# Mutating a nanobody against a glyoxalase-like protein

Our target is a glyoxalase-like domain-containing protein from Rhodobacterales.

Target sequence: MYEFDHLVIAAESLDAGVAWAEERLGVSLEVGGQHLRYGTHNALLGLADGLYLEVIAIDPAGGKPAHERWFGLDKFSGAPRLITWVCRVEGLTTRPLPAGFGAVVGLTRGALSWDMAESDDGTLPFDQCHPGLIDWGTTPHPATRLAESGLRLERLTLAHPAAADLADALRPLNDKRVDIISASAPKLSARLVTSDGREIIL

Starting nanobody, numbered sequentially along the chain: QVQLVESGGGLVQPGGRLRLSCAASGFPNNEFNAQWYRQSPGTERELVAAITFDGDFIDYGDSVKGRFTISRDNAKTTVYLEMNSLKPEDTATYYCSATQNVNRYWGRGTQVTVSS

Predicted structure:
């Protein structure tokens, strides 16, 4: 069983990503932390229904790891944009991993720790339309500590040439907010709604 | 039982026009995404066009871009494909497909033949 955990926006620098997100969303993001294994850092925003949004970038103060960075960040360039998402899974270390994932690794960010399924080449399957897989274990979920933003995820649309195979891979997920559609090229899009009913497309 | 029923196919000369319809029924709710595919004998099915329920994402295959238009009338639970400037290579069986979350459904298809 997969559960929707959070959205991932990438940027070339964290400051640029945060500025972009705050302008579009109309709310301030909170400082996240550093990911030592991957040399990245982030900022976070709480969403309704136990979800959150992450803006992530390569941390210039961090070292370059000997392995590929997660979320395809070593290959990312251009304007900030939604690049992928993450689902949580209980017992990640005791389950077979889907195709495209090589191992489960333990990660930390400040006082938080979790297990993560590491992709074989740093890039998630289906051109990153497949979610990252995270197991929080006994760590309280980040959304429980993030301020209420007034934003709610209404729909995540995953457009992909291999939509049928993607749908099969996502069978463990039972979430009405996630839709899959056939397309000539990959694209992720999220529709958020503010507390006063305005729509924001990422 | 979800059903998708295509109509509007037929024989047309090169440069002609056709409008295909896909009538959907049997969904628990009518919030589905739709695609048109086509297939000629000896080939794999090819994506022609796609549209989300609310119309905020629309896409076309390269070979039909600029000539075909997908649309929908959600009040009638019907999806359309307007085909203009038809060419002999557009000859195929056209299939409607609907997706809802991770589920996919198919119609039986309608034949389009473009021939002098």
């Amino acid at each position: 069983m997969y559960e929707f955990d959070h959205l991932v926006i990438a940027a070339e620098s964290l400051d640029a990503g945060v500025a972009w997100a705050e302008e579009r969303l109309g709310v301030s993001l909170e400082v996240g932390g550093q990911h030592l294994r991957y040399g990245t850092h982030n900022a976070l925003l709480g969403l309704a229904d136990g979800l959150y949004l992450e803006v992530i970038a390569i941390d210039p103060a961090g070292g370059k790891p000997a392995h590929e960075r997660w979320f395809g960040l070593d290959k990312f360039s251009g304007a900030p944009r939604l690049i992928t998402w993450v689902c949580r899974v209980e017992g990640l270390t005791t389950r077979p991993l889907p195709a495209g994932f090589g191992a489960v690794v333990g990660l930390t960010r400040g006082a938080l720790s979790w297990d993560m399924a590491e992709s074989d080449d740093g890039t998630l399957p289906f051109d990153q339309c497949h979610p990252g897989l995270i197991d929080w274990g006994t760590t309280p979920h980040p959304a429980t500590r993030l301020a209420e933003s007034g934003l709610r995820l209404e729909r995540l649309t995953l457009a992909h040439p291999a939509a049928a195979d993607l749908a099969d891979a996502l069978r463990p997920l039972n979430d009405k907010r996630v839709d899959i559609i056939s397309a000539s090229a990959p694209k992720l899009s999220a529709r958020l709604v503010t507390s006063d009913g305005r729509e924001i497309i990422l | 039982q979800v059903q998708l029923v295509e109509s509007g196919g037929g024989l047309v000369q090169p440069g002609g026009r056709l409008r295909l319809s896909c009538a959907a029924s049997g969904f628990p709710n009518n919030e589905f995404n739709a695609q048109w595919y086509r297939q000629s004998p000896g080939t794999e099915r090819e994506l022609v066009a796609a549209i989300t329920f609310d119309g905020d994402f629309i896409d076309y295959g390269d070979s039909v871009k600029g000539r075909f238009t997908i649309s929908r009338d959600n009040a009638k639970t019907t999806v359309y494909l307007e085909m203009n400037s038809l060419k002999p290579e557009d000859t195929a069986t056209y299939y409607c497909s609907a997706t809802q979350n991770v589920n996919r459904y198919w119609g039986r298809g309608t034949q389009v033949t473009v021939s002098s």

All the structures and outcomes we discuss are model predictions, and none has been tested in an experiment.

## 1. Q35G

We begin in the nanobody's CDR1, where Q35 rests against the target's I181 and S182. We replace it with glycine.

The mutant ranks far worse than the parent sequence. The model cannot place it on the target with confidence, so we have no new contacts to inspect. Removing the side chain presumably leaves a gap in the interface.

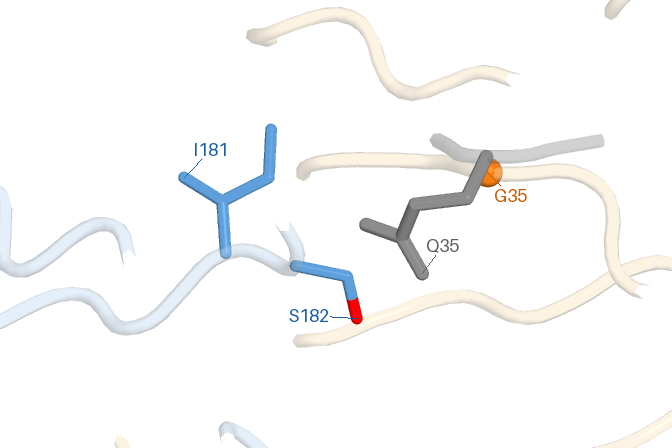
Q35G beside I181 and S182, with the old side chain in gray, the new residue in orange and target residues in blue. Here and below, any dashes link polar atoms that lie close in one sampled model; the discussion ignores those that don't recur across predictions.

## 2. T99S

In CDR3, T99 hydrogen bonds to the backbone of the target's I180. Serine keeps its hydroxyl and drops its methyl group.

The ranking is essentially unchanged, so we stay with threonine. S99 makes the same bond, although the nanobody's V102 loses touch with the target's A167. The hydroxyl seems to be the useful part.

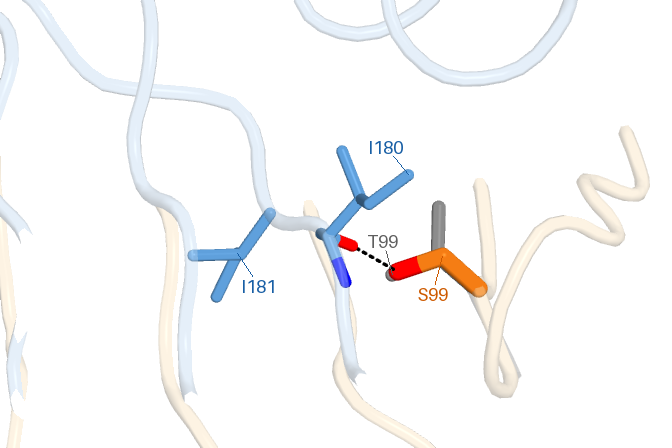
T99S with the target's I180 and I181.

## 3. V102M

Further along CDR3, V102 sits against the target's helical residues A167 and L170, and its backbone hydrogen bonds to R171. We try methionine.

This is predicted to destabilize the complex greatly. M102 touches A167 and I180, giving up L170 and R171. Some contacts appear elsewhere, but the nanobody's T99 and N101 lose their bonds to the target backbone at I180 and K176, respectively. The longer side chain may push the loop out of position.

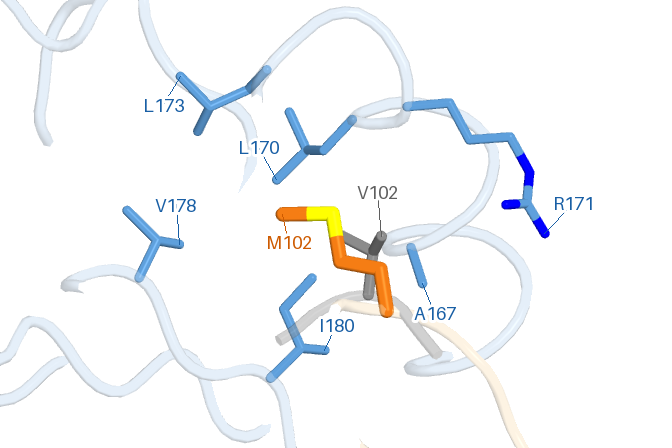
V102M among the target's A167, L170, R171 and I180.

## 4. R104T

Next is R104, also in CDR3, which hydrogen bonds to the target's S182. It becomes threonine.

The mutant ranks much worse. T104 only grazes A167, and although the loop makes some new contacts, V102 loses its bond to the target's R171. Threonine is probably too short to engage much of the surface here.

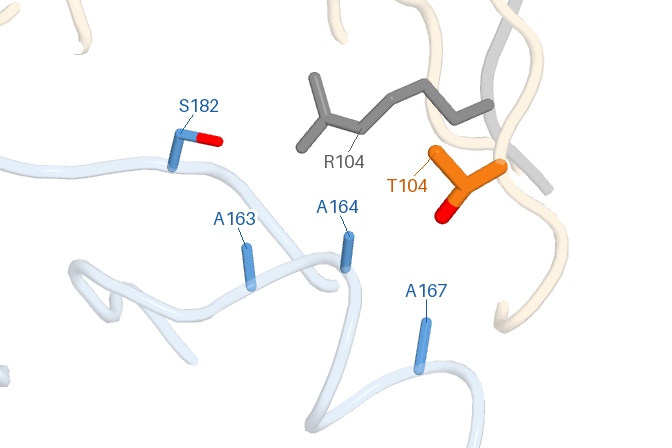
R104T near the target's A163, A164, A167 and S182.

## 5. N101Y

N101, in CDR3, hydrogen bonds to the target's D179 and to the backbone of K176 and V178. We swap in tyrosine.

We expect this to hurt. Y101 merely brushes A167, D175, V178 and I180, and neighboring V102 lets go of the target's L170 and R171. A bulky ring apparently cannot reproduce the bonds of a compact amide.

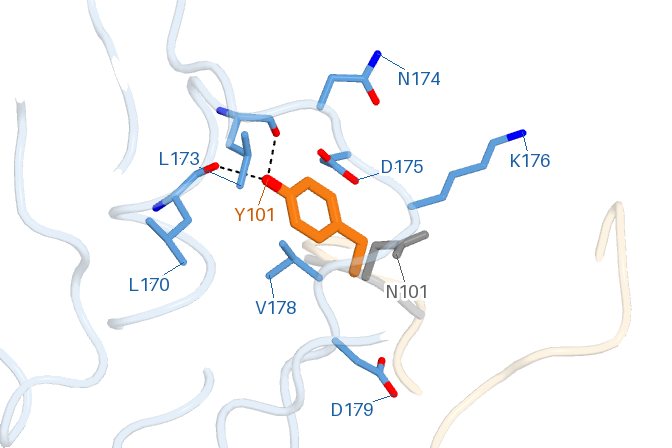
N101Y alongside the target's D175, K176, V178 and D179.

## 6. D54R

Over in CDR2, D54 forms a salt bridge with the target's R191. Arginine reverses its charge.

This mutant ranks better and becomes the parent sequence. R54 lies against R191, despite their like charges, and forms a salt bridge with E199. Arginines can stack through their flat ends, and the nearby glutamate plausibly offsets the repulsion.

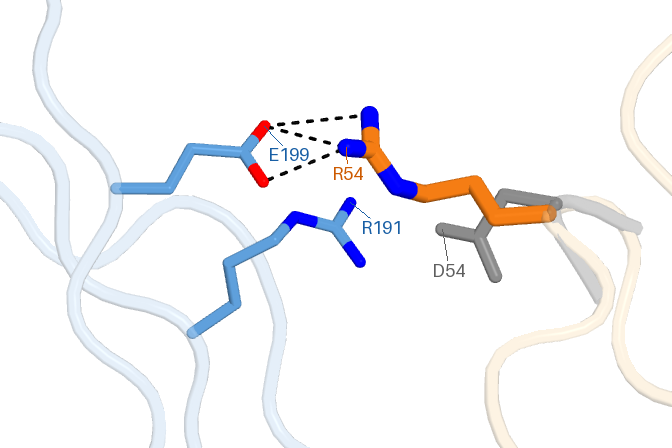
D54R with the target's R191 and E199.

## 7. E31R

With R54 in place, we turn to E31 in CDR1, which has a salt bridge to the target's R155. It too becomes arginine.

Here the reversal is predicted to destabilize the complex. R31 ends up close to both R155 and R191, with no acidic partner. We have likely traded an attraction for uncompensated repulsion.

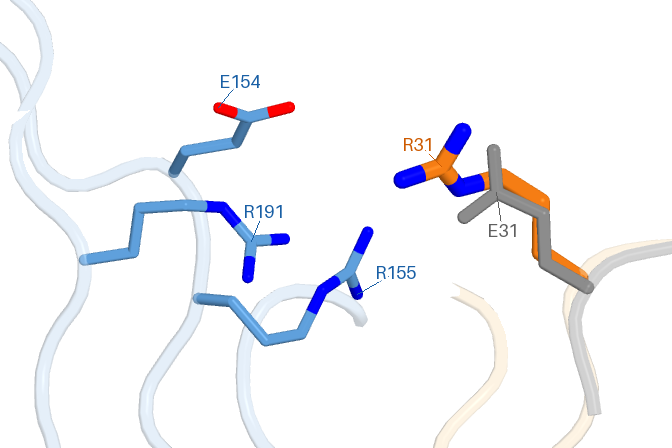
E31R near the target's E154, R155 and R191.

## 8. A50F

A50, in CDR2, sets its methyl group against the target's I181. We put phenylalanine there.

The ranking is far worse, and the model finds no reliable arrangement of the two proteins. Phenylalanine suits isoleucine chemically, so the likely problem is space: the ring may not fit where the methyl group does.

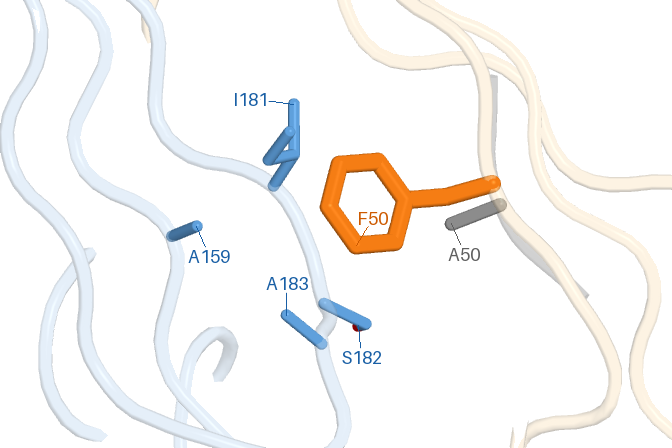
A50F facing the target's A159, I181, S182 and A183.

## 9. V102F

We return to V102, the CDR3 contact with the target's A167, L170 and R171, this time with phenylalanine.

The mutation is expected to hurt. F102 reaches L170, L173, V178 and I180, but the nanobody's Q35 separates from I181 and S182, and N101 loses its bond to K176. As with methionine, extra bulk seems to disturb contacts elsewhere.

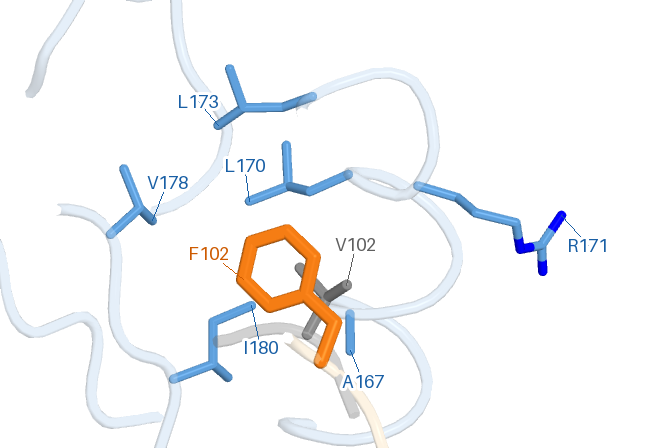
V102F among the target's L170, L173, V178 and I180.

## 10. N101D

In the parent sequence, N101 bonds to the target's K176, V178 and D179, and pairs backbone to backbone with I180. Aspartate has nearly the same shape, with a negative charge.

The mutant ranks far worse. D101 holds no lasting contact, and the nanobody's T99 and V102 release I180 and L170, respectively. Aspartate cannot donate side-chain hydrogen bonds to backbone carbonyls, and D179 probably repels it. Together with tyrosine, this suggests that the site needs both the size and the chemistry of asparagine.

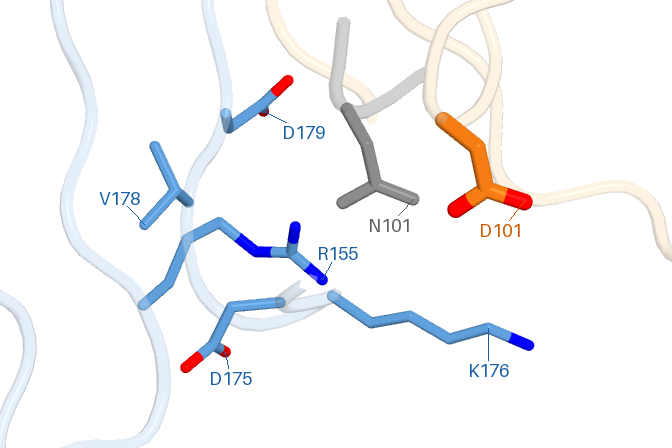
N101D by the target's D175, K176, V178 and D179.

## 11. F57Y

F57, in CDR2, covers the target's A159, I181, A183 and K187. Tyrosine adds a hydroxyl to the ring.

This ranks worse than the parent sequence. Y57 touches the same residues, so the contacts don't explain the result. One possibility is that the hydroxyl finds no partner on this mostly nonpolar patch.

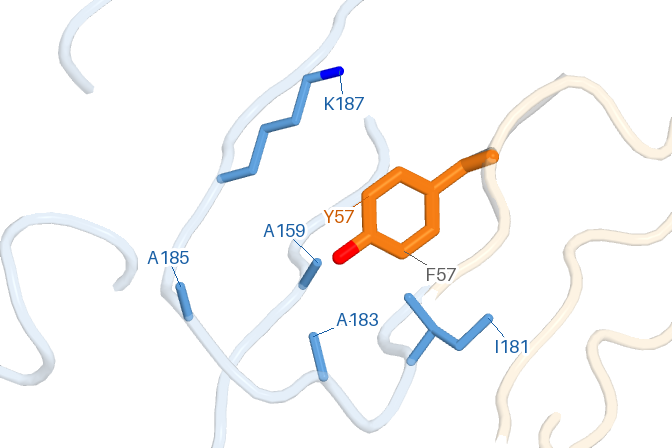
F57Y over the target's A159, I181, A183 and K187.

## 12. N103K

Back in CDR3, N103 makes only a glancing contact with the target's R171. We change it to lysine.

A large destabilization is predicted. K103 has no steady partner, and V102 shifts from the target's L170 to I180. A positive charge near R171 could be unfavorable, or asparagine may help shape the loop; the contacts leave the question open.

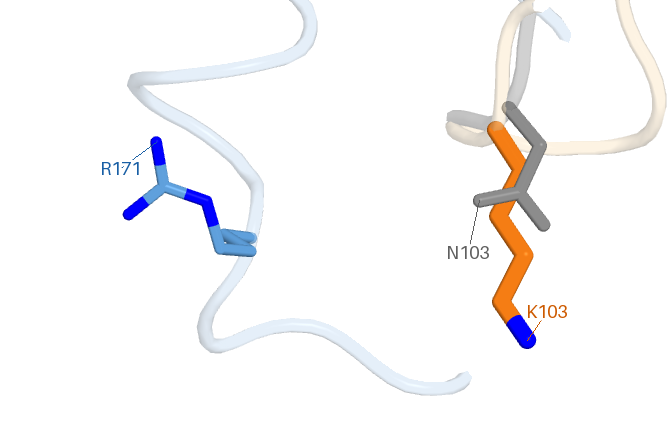
N103K and the target's R171.

## 13. T52S

T52, in CDR2, lightly touches the target's T157 and I181. Serine takes away its methyl group.

We expect this to hurt a great deal. S52 keeps only a faint contact with I181, and the nanobody's Q35 loses its own contact with that residue. These changes look small for such an outcome, though the methyl group may support the fit around I181.

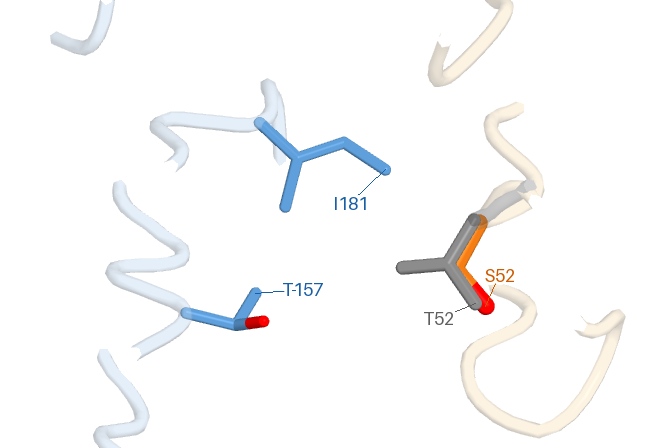
T52S next to the target's T157 and I181.

## 14. I51Q

Its CDR2 neighbor, I51, just skims the target's I181. We substitute the polar glutamine.

The two sequences rank about equally, and we keep isoleucine. Q51 skims I181 in the same way, while V102 gains contact with the target's I180. This side chain probably contributes little to the interface.

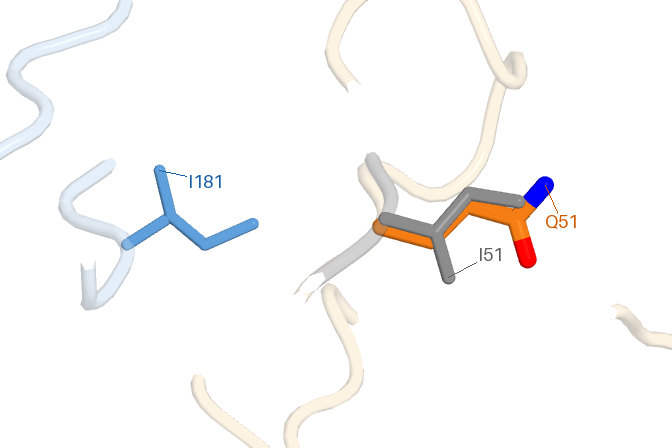
I51Q and the target's I181.

## 15. R104F

We revisit R104 and its hydrogen bond to the target's S182, now with phenylalanine.

The mutation is predicted to stabilize the complex, and we carry it forward with R54. F104 settles against A163, A164 and A167 on the target's helix. The nanobody's N33 and Q35 gain bonds to the backbone of I180 and S182, respectively, and T52 closes on I181, although N101 loses a bond to D179. Those alanines seem to offer a nonpolar shelf that a ring can cover and threonine cannot.

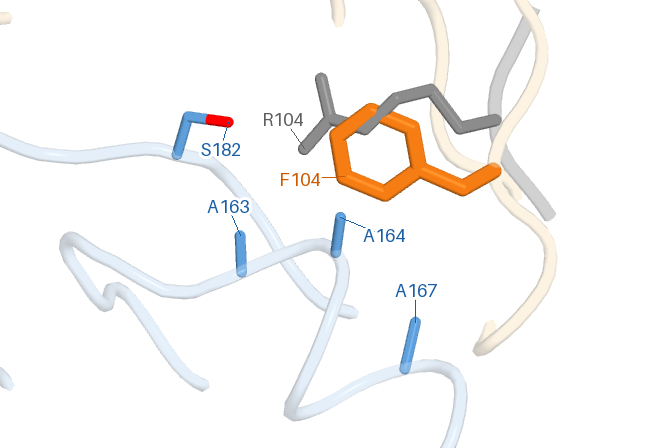
R104F with the target's A163, A164, A167 and S182.

## 16. N33W

In this parent sequence, N33 in CDR1 hydrogen bonds to the target's D179 and the I180 backbone, and leans on I181. We try tryptophan.

The mutant ranks much worse. W33 touches R155, D179 and I181, but the hydrogen bonds are gone, and the nanobody's T52 comes away from I181. The large ring probably crowds a site suited to a small amide.

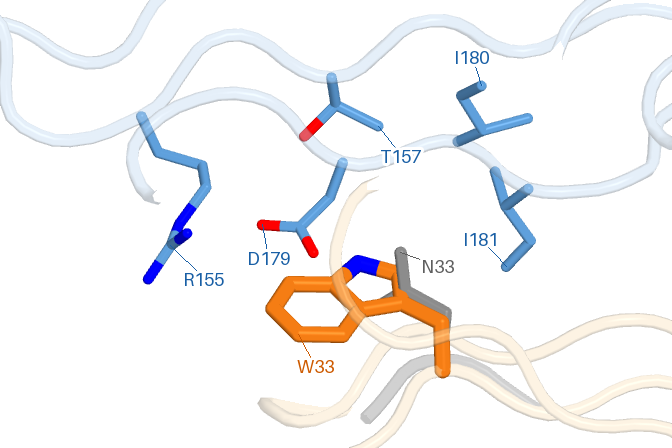
N33W among the target's R155, D179, I180 and I181.

## What this target wants

Our best design carries D54R and R104F. It ranks far better than the starting nanobody, and its interface is predicted with confidence.

Final sequence: QVQLVESGGGLVQPGGRLRLSCAASGFPNNEFNAQWYRQSPGTERELVAAITFRGDFIDYGDSVKGRFTISRDNAKTTVYLEMNSLKPEDTATYYCSATQNVNFYWGRGTQVTVSS

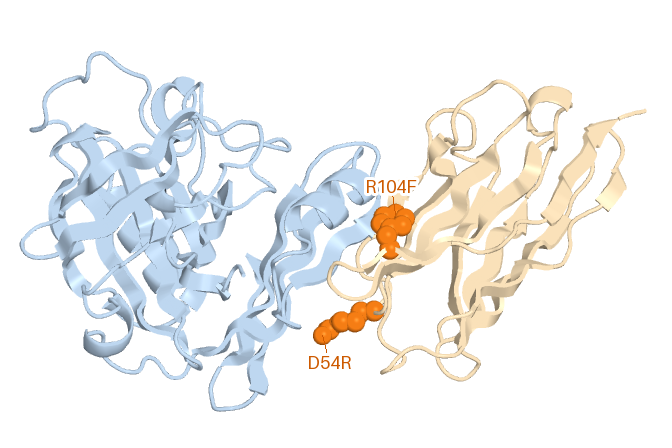
The final complex, with the target in pale blue, the nanobody in pale orange and the D54R and R104F side chains as orange spheres.

The predictions favor a close fit along the target's strand from V178 to S182. Around I181, they prefer the nanobody's small A50, its T52 and Q35, and phenylalanine at 57. Hydrogen bonds to the strand come from the amides of N33, Q35 and N101 and from a hydroxyl at 99, where threonine and serine do about equally well. The nanobody's Y37, L47 and D59 extend the interface along the target's S182 to S184, though we have not varied them.

On the target's helix, the predictions favor a phenylalanine at nanobody position 104 over the alanines, and a compact valine at 102 against L170. Charges should match their whole neighborhood: glutamate at 31 for the target's R155, and arginine at 54, where it can reach past R191 to E199.

They disfavor bulk at nanobody positions 33, 50, 101 and 102, and trimming the side chains at 35, 52 or 104. They also argue against a negative charge at 101, a positive one at 31 or 103, and a hydroxyl on the ring at 57.